# A nanobody against the D-alanyl carrier protein of Streptococcus pneumoniae

The target, the D-alanyl carrier protein, had this sequence: MDIKSEVIEIIDELFMEDVSDMMDEDLFDAGVLDSMGTVELIVEIENRFDIRVPVTEFGRDDWNTANKIIAGIVELQNA

The starting nanobody had this one: QVQLQESGGGLVQAGGSLRLSCAASGNIGIILKSGWYRQAPGKEREFVAGIRFLGGIDYADSVKGRFTISRDNAKNTVYLQMNSLKPEDTAVYYCAVGELEIGDTLELLIYWGQGTQVTVSS

A model of the two together, with the target as the first chain:
């Protein structure tokens, strides 16, 4: 399963939201994600992709769309 | 597609400073990495400095402590502040960006600027 499909699946599993038609929309503004949800999302991403997300090094704007989440995962897998 | 406009090159005496800019325009998606390369006559193009999507910064050893890369995401612009310039810094400086295209597959698209001449006289 590719990174894009896995991210869509994770968001659906955690938040009961299908973001496949809103990949560039701000997930906080859309009500999909909040501060607690961000913690849950990071943990799931770390487990699914076997990476470590350095939460202290980037803020909300770095992860506020599904496509940015994908880009962050790509960068962390290649780091 | 992305167009890159470089500026800030020129002639400067050793010990001087220059600031390069690279403005991206067009249909800009997610920039996974951007930065600067340089090529002196008769030499291969070499990495100078880069900044990654999550803010990580990398420098070539030859420029550490003298050059500073930064970006302004609102302006889609990357900067290279070059201080304490030496004659060996003389080269054509190229801006490069890697755009992540997210569709059915993930693709990295590389765009290059046309280059700007930096000449450091002794």
């Amino acid at each position: 399963m590719d990174i894009k499909s896995e991210v869509i699946e994770i968001i659906d599993e955690l938040f009961m939201e299908d973001v496949s038609d809103m990949m560039d929309e701000d997930l906080f503004d859309a009500g999909v994600l909040d501060s607690m949800g961000t913690v849950e999302l990071i943990v799931e991403i770390e487990n699914r992709f076997d990476i470590r997300v350095p939460v202290t090094e980037f803020g909300r704007d770095d992860w506020n769309t599904a496509n940015k989440i994908i880009a962050g995962i790509v960068e962390l897998q290649n780091a | 597609q992305v167009q890159l406009q470089e500026s800030g090159g020129g002639l400067v005496q050793a010990g001087g400073s220059l600031r390069l800019s690279c403005a991206a325009s067009g249909n800009i998606g997610i920039i996974l990495k951007s930065g600067w390369y340089r090529q002196a006559p008769g030499k291969e193009r070499e990495f100078v400095a880069g900044i990654r999507f999550l803010g990580g910064i990398d420098y070539a050893d030859s420029v550490k402590g003298r050059f500073t890369i930064s970006r302004d995401n609102a302006k889609n612009t990357v900067y290279l502040q070059m201080n304490s310039l030496k004659p060996e810094d003389t080269a054509v400086y190229y801006c490069a960006v890697g755009e992540l295209e997210i569709g059915d597959t993930l693709e990295l698209l590389i765009y290059w600027g046309q280059g700007t001449q930096v000449t450091v006289s002794s």

The site was mostly helical: target residues Asn67 to Leu76, with Ile3 and Lys4 alongside and Asp2, Glu57, Phe58 and Asp62 nearby. The binder met it with Ile30 and Leu32 from CDR1, Arg52, Phe53 and Leu54 from CDR2, and Leu100, Ile102, Gly103 and Leu106 from CDR3. Numbering ran sequentially along each chain, without an antibody scheme.

Every structure and verdict here came from computer prediction, not from an assay. Each trial changed the best design so far, which we'll call the reference, and was compared with it.

## The three loops on the helical face

We began in CDR3 with L106F, which was predicted to bind worse. The leucine had rested against the target's Ile3 and Ile70. Phenylalanine kept both and reached Val74, but the backbone hydrogen bond from binder Gly103 to target Lys4 disappeared. The larger ring may have nudged the loop out of place.

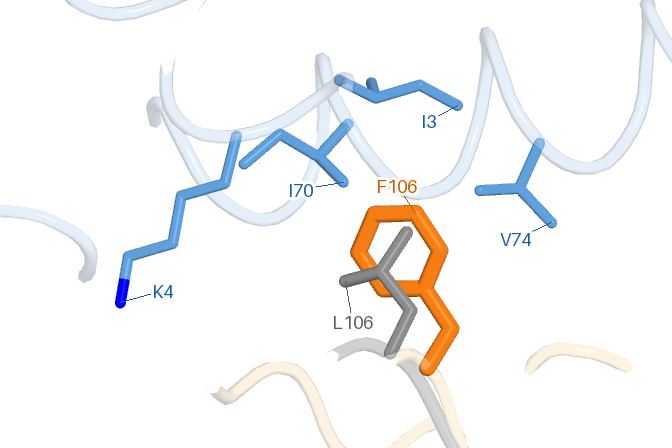
L106F beside target Ile3, Lys4, Ile70 and Val74, with the old side chain gray, the new one orange and target residues blue. Throughout, dashed lines are the polar contacts of just the one model drawn; the description keeps to bonds found in a majority of the models.

Trial 2, L54V in CDR2, was strongly disfavored by the calculation. The leucine had nestled among the target's Phe58, Gly72, Glu75 and Leu76, with a backbone hydrogen bond to Glu75. With valine, no reliable complex emerged. Valine is shorter and branches next to the backbone, so it probably suited that space poorly.

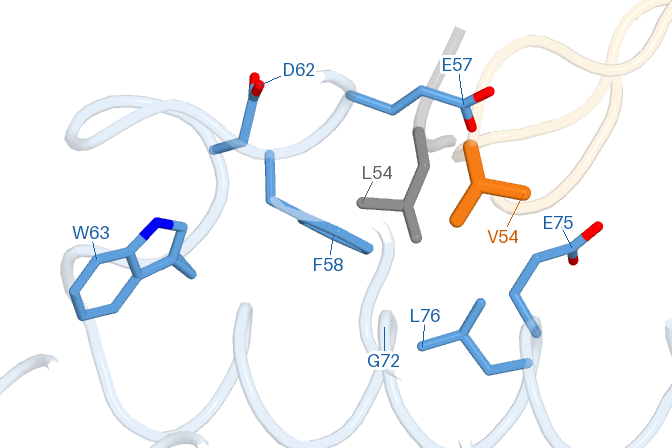
L54V with target Phe58, Gly72, Glu75 and Leu76.

Trial 3, L32M in CDR1, was predicted to bind better. Methionine preserved the leucine's contacts with target Ala71 and Val74 and added Glu75. Its longer, flexible, still nonpolar chain plausibly lay more fully along the helix. Met32 became part of the reference.

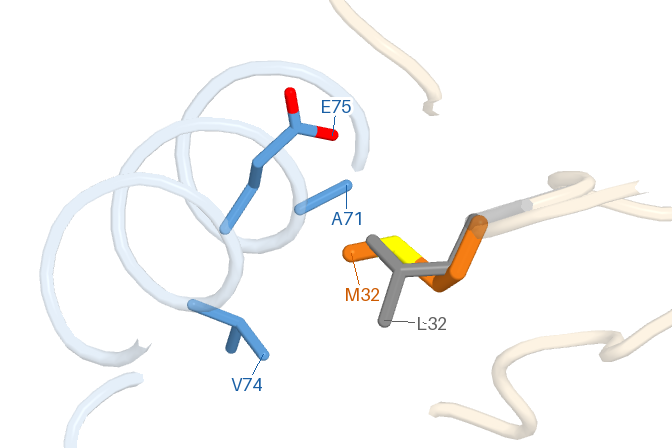
L32M with target Ala71, Val74 and Glu75.

Next came I102H in CDR3, and the calculation disfavored it. Isoleucine had touched target Asn67 and Ile70. Histidine formed a hydrogen bond to Asn67 but let go of Ile70, and the bond from binder Gly103 to target Lys4 was lost. One new polar contact apparently did not repay those losses.

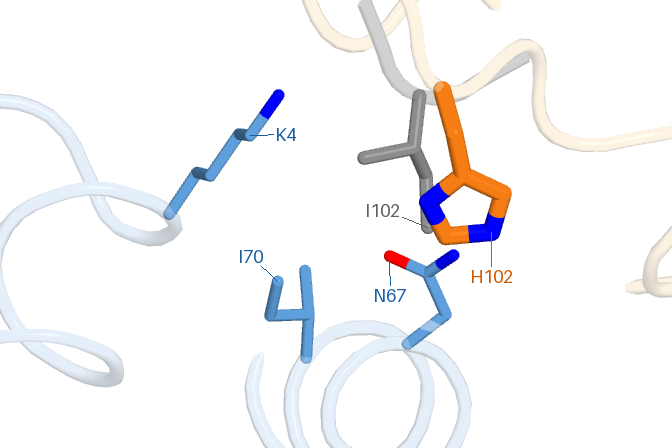
I102H with target Lys4, Asn67 and Ile70.

Trial 5 combined F53Q, L54V and I102L, and was predicted to be severely damaging. No dependable binding arrangement was found. The change at 53 removed a ring that had covered target Lys68, Ala71 and Gly72, but L54V had done similar harm alone, so we could not judge its companions.

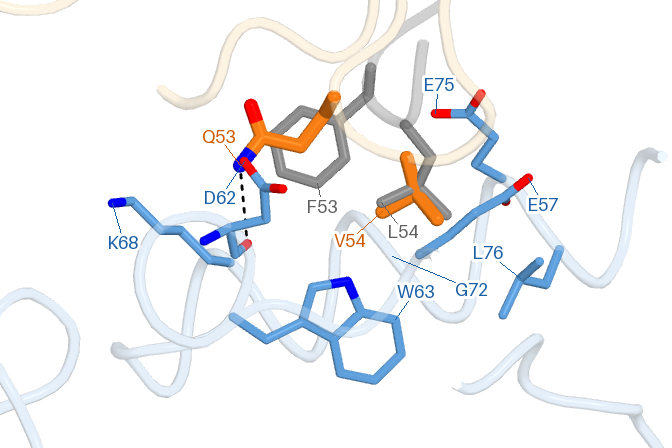
L54V and F53Q with target Lys68, Gly72, Glu75 and Leu76.

In trial 6, R52Q, L54I and D104Y together were predicted to bind much worse. In the reference, binder Arg52 formed a salt bridge with target Glu75; neutral glutamine kept the contact without the charge pairing. Binder Ile54 retained the backbone bond to Glu75 and packed against Phe58, Gly72 and Leu76, while Tyr104 lost the aspartate's faint touch on target Asp2. The missing salt bridge was one possible cause.

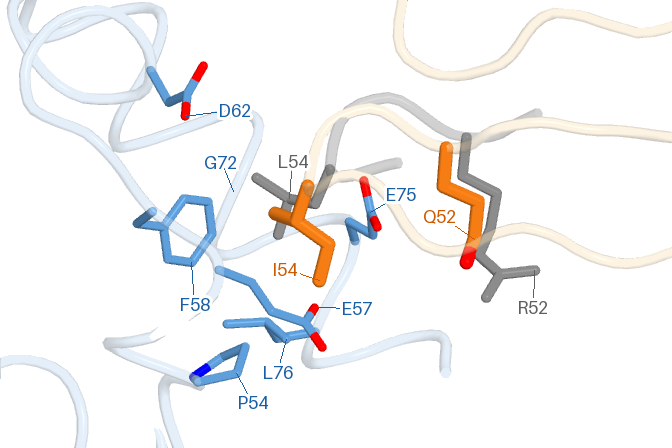
L54I and R52Q with target Phe58, Gly72, Glu75 and Leu76.

Trial 7 brought I30V, L100I and L106F, a set heavily disfavored by the calculation. Shortening binder residue 30 kept target Asn67 but gave up Lys68 and Ala71, and residue 100 moved from Ala71 to Val74. Phe106 again reached Val74, and again binder Gly103 lost its bond to target Lys4. Uncovering Ala71 from two sides may have added to the cost.

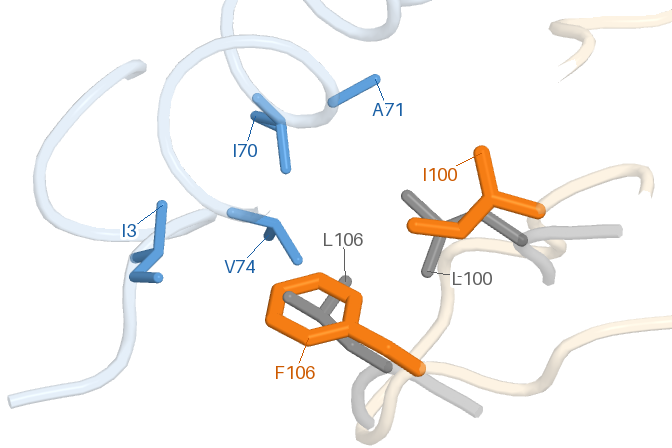
L106F and L100I with target Ile3, Ile70, Ala71 and Val74.

I30F, in trial 8, was predicted to weaken binding. The ring touched the same target residues as isoleucine, Asn67, Lys68 and Ala71, but binder Phe53 lost its contact with Lys68. This suggested that the two rings competed for room.

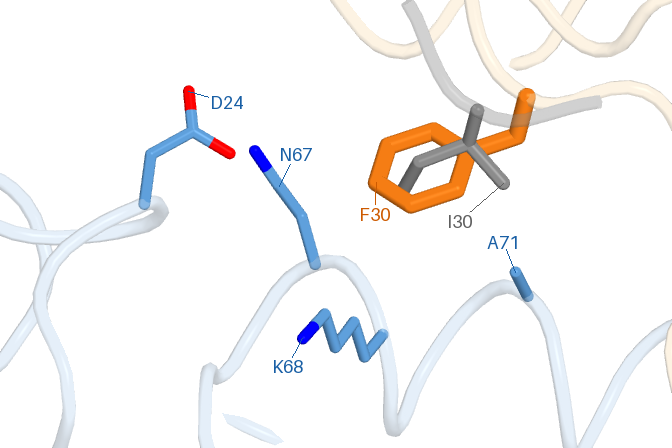
I30F with target Asn67, Lys68 and Ala71.

## Along CDR3

Trial 9 made three CDR3 changes, G98T, E99D and E101R, and was favored by the calculation. None of these positions held a lasting contact with the target before or after, so contacts did not explain the gain. Loop shape or charge may have mattered. All three were carried forward, with no way to credit any one.

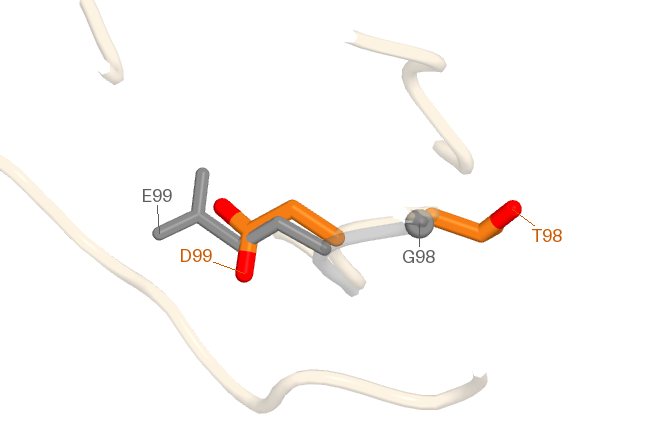
G98T and E99D, with no target residue near enough to draw.

Trial 10, with D104N, L108E and I110D, was predicted to be advantageous. Binder residue 104 still only grazed target Asp2, Glu108 now brushed Val74, and residue 110 stayed clear of the target. Removing a negative charge near Asp2 might have helped, but such faint contacts offered little explanation. These three also joined the reference.

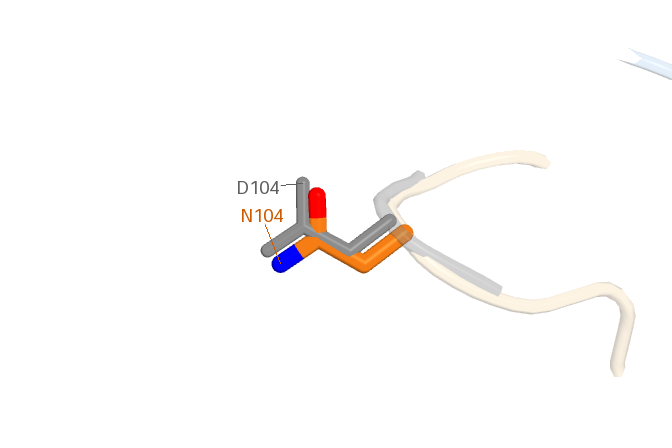
D104N, with no target residue in drawing range.

## CDR2 and its partners across the interface

For trial 11 the changes were R52T, L100K and N104G, and predicted binding fell sharply. The model could not place the binder with confidence. Threonine could not supply Arg52's salt bridge to target Glu75, and lysine put a charge where leucine had covered target Ala71. Either could have contributed, as could a loop loosened by glycine.

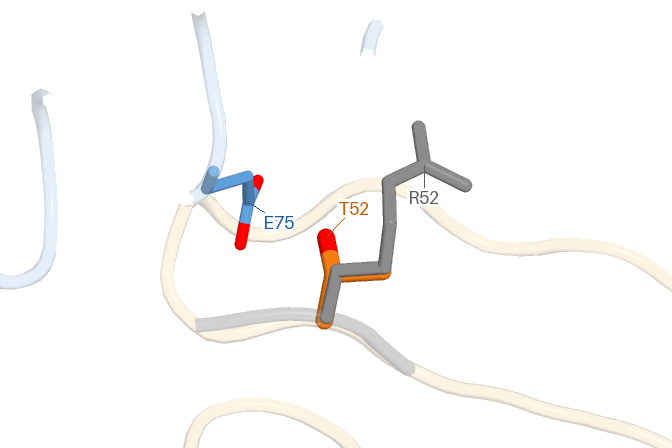
R52T near target Glu75, with the variant overlaid on the earlier design's pose.

I30M, R52K and F53R made up trial 12, which was predicted to bind far worse. Binder Met30 kept the isoleucine's contacts, but Lys52 no longer held target Glu75. Binder Arg53 took over that salt bridge and hydrogen-bonded to the backbone of target Asp62 and Lys68, while binder Leu54 picked up Asp62. These gains seemingly could not replace the phenylalanine's packing on the helix and its backbone bond to Glu75.

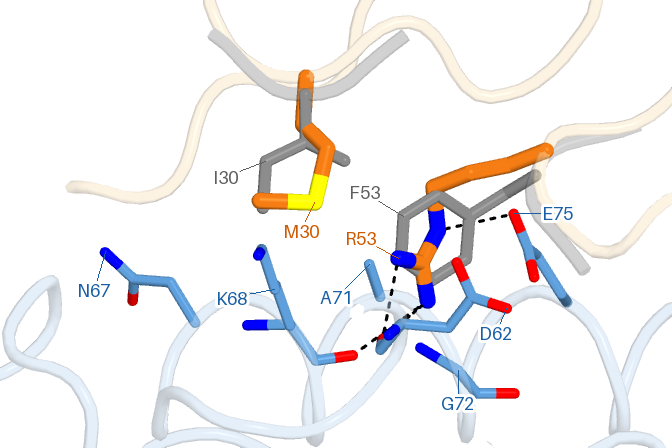
F53R and I30M with target Asp62, Asn67, Lys68, Ala71, Gly72 and Glu75.

Trial 13 rewrote CDR2 with R52Y, F53Y and L54V, and the calculation strongly disfavored it. No credible complex formed. All three positions had engaged target Glu75, and the set removed the arginine's charge. With Val54 present, however, we learned little about either tyrosine.

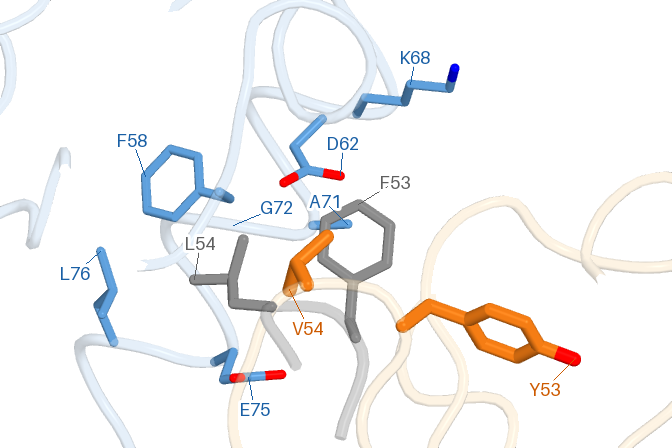
L54V and F53Y overlaid on the earlier design's pose, with target Phe58, Lys68, Ala71, Gly72, Glu75 and Leu76.

Trial 14 introduced F53W, L100F and I102V, and was predicted to be highly damaging. The binder's placement became uncertain. Two residues that had lain on target Ala71 grew larger, while the one on Asn67 and Ile70 shrank. Crowding against the helix was a reasonable guess.

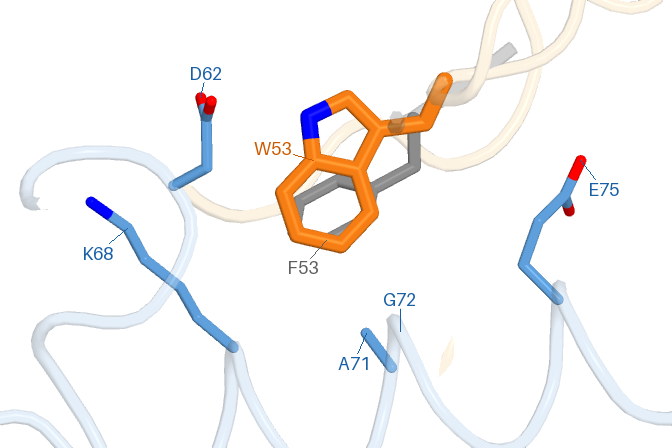
F53W with target Lys68, Ala71, Gly72 and Glu75.

With I30F, L54R and I102S, trial 15 was predicted to bind much more poorly. It too lacked a trustworthy structure. Phe30 had already been disfavored alone, and the other changes put polar side chains where binder Leu54 had met target Phe58 and Leu76, and binder Ile102 had met target Ile70.

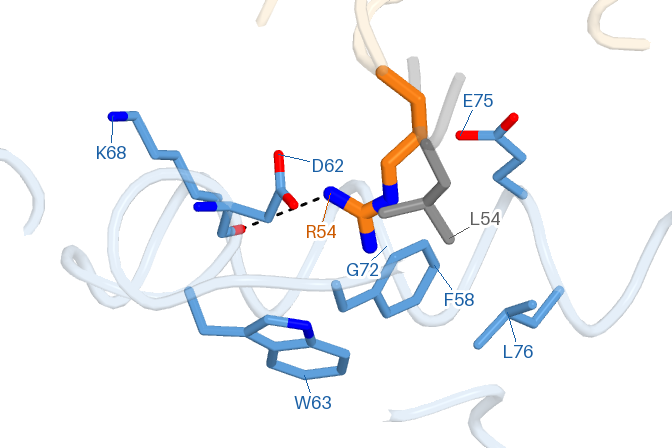
L54R with target Phe58, Asp62, Gly72, Glu75 and Leu76.

In trial 16, F53W, L54Y and L106F were disfavored by a wide margin. The prediction settled on no convincing arrangement. Each change enlarged a side chain already packed against the target, so excess bulk was a plausible cause, although only L106F was tested separately.

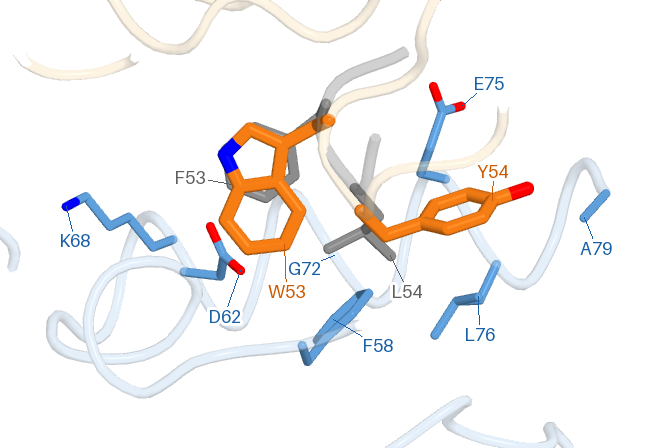
F53W and L54Y with target Phe58, Lys68, Gly72, Glu75 and Leu76.

Trial 17 tried L54N, I102L and L106S, and was predicted to do major damage. Again the complex could not be modelled reliably. Asparagine and serine replaced leucines that had covered target Phe58 and Leu76 on one side and Ile3 and Ile70 on the other, probably weakening both nonpolar patches.

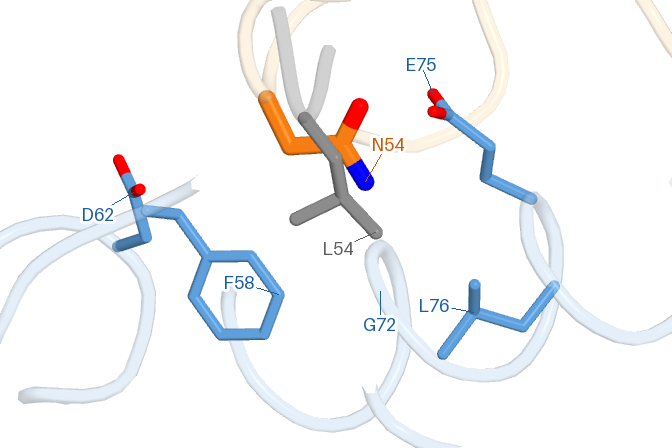
L54N overlaid on the earlier design's pose, with target Phe58, Gly72, Glu75 and Leu76.

## Binder position 54

Trial 18 took L54R alone, and it was predicted to bind worse. Arginine made salt bridges to target Glu57 and Glu75, kept the backbone bond to Glu75 and still touched Leu76, but it left Phe58 and Gly72. Charge pairs at a protein surface compete with water, and here they seemed worth less than the leucine's fit.

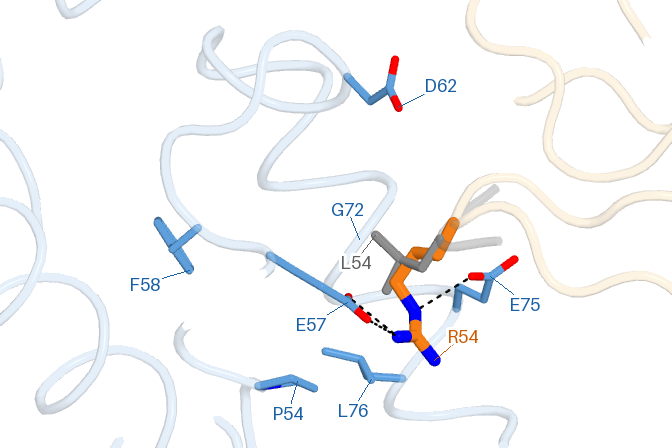
L54R with target Glu57, Phe58, Gly72, Glu75 and Leu76.

Trial 19, L54I, was strongly disfavored by the calculation. Isoleucine kept all the leucine's packing partners and added the target's own Pro54, but lost the backbone bond to Glu75. That bond had survived with isoleucine in trial 6, so its loss may not have been the whole story. Isoleucine and valine both branch next to the backbone, and both fared worse alone than arginine, suggesting that shape mattered as well as hydrophobicity.

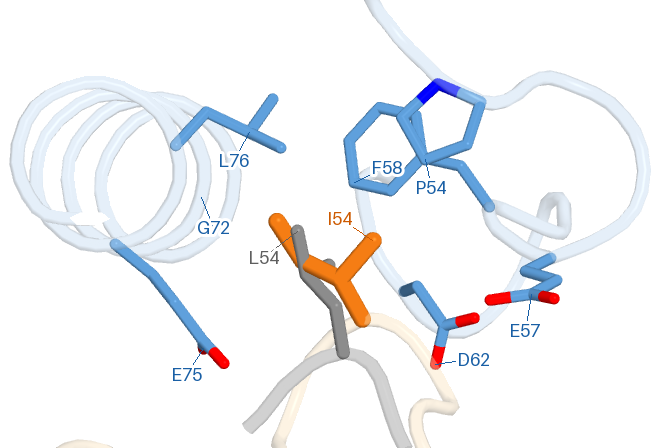
L54I with target Pro54, Phe58, Gly72, Glu75 and Leu76.

## The whole interface

The best design overall came from trial 10 and carried L32M, G98T, E99D, E101R, D104N, L108E and I110D. It was predicted to bind far better than the start, with a confidently modelled interface.

Its sequence was: QVQLQESGGGLVQAGGSLRLSCAASGNIGIIMKSGWYRQAPGKEREFVAGIRFLGGIDYADSVKGRFTISRDNAKNTVYLQMNSLKPEDTAVYYCAVTDLRIGNTLEELDYWGQGTQVTVSS

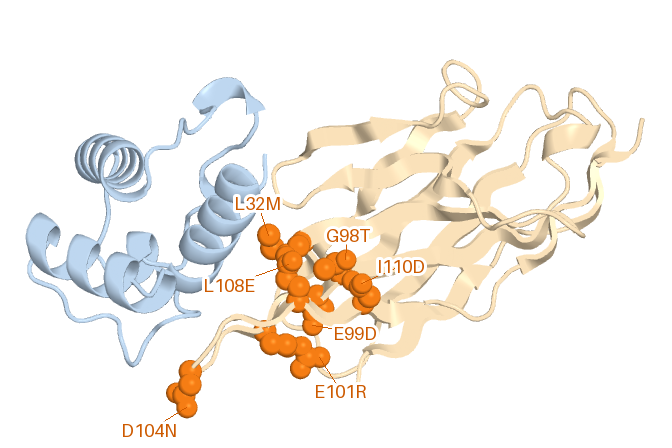
The final complex, with the target pale blue, the binder pale orange and side chains that differ from the start as orange spheres.

So what did this target want? The predictions favored a close nonpolar fit along its helix from Asn67 to Leu76. In CDR1, that meant isoleucine at 30 and a flexible methionine at 32. In CDR2, it meant leucine at 54, against target Phe58 and Leu76. The best design also kept Phe53 over target Ala71 and Gly72, and Arg52 paired with target Glu75, though those two were only ever changed in combinations.

In CDR3, the predictions favored the aliphatic Leu100, Ile102 and Leu106 against target Ala71, Ile70 and Ile3, with backbone bonds intact from binder Gly103 to target Lys4 and from binder Phe53 and Leu54 to target Glu75. They disfavored phenylalanine at 30 or 106, valine or isoleucine at 54, and trading nonpolar packing for polar contacts at 54 or 102. The room for predicted improvement lay at position 32 and in CDR3 positions that made little or no contact with the target.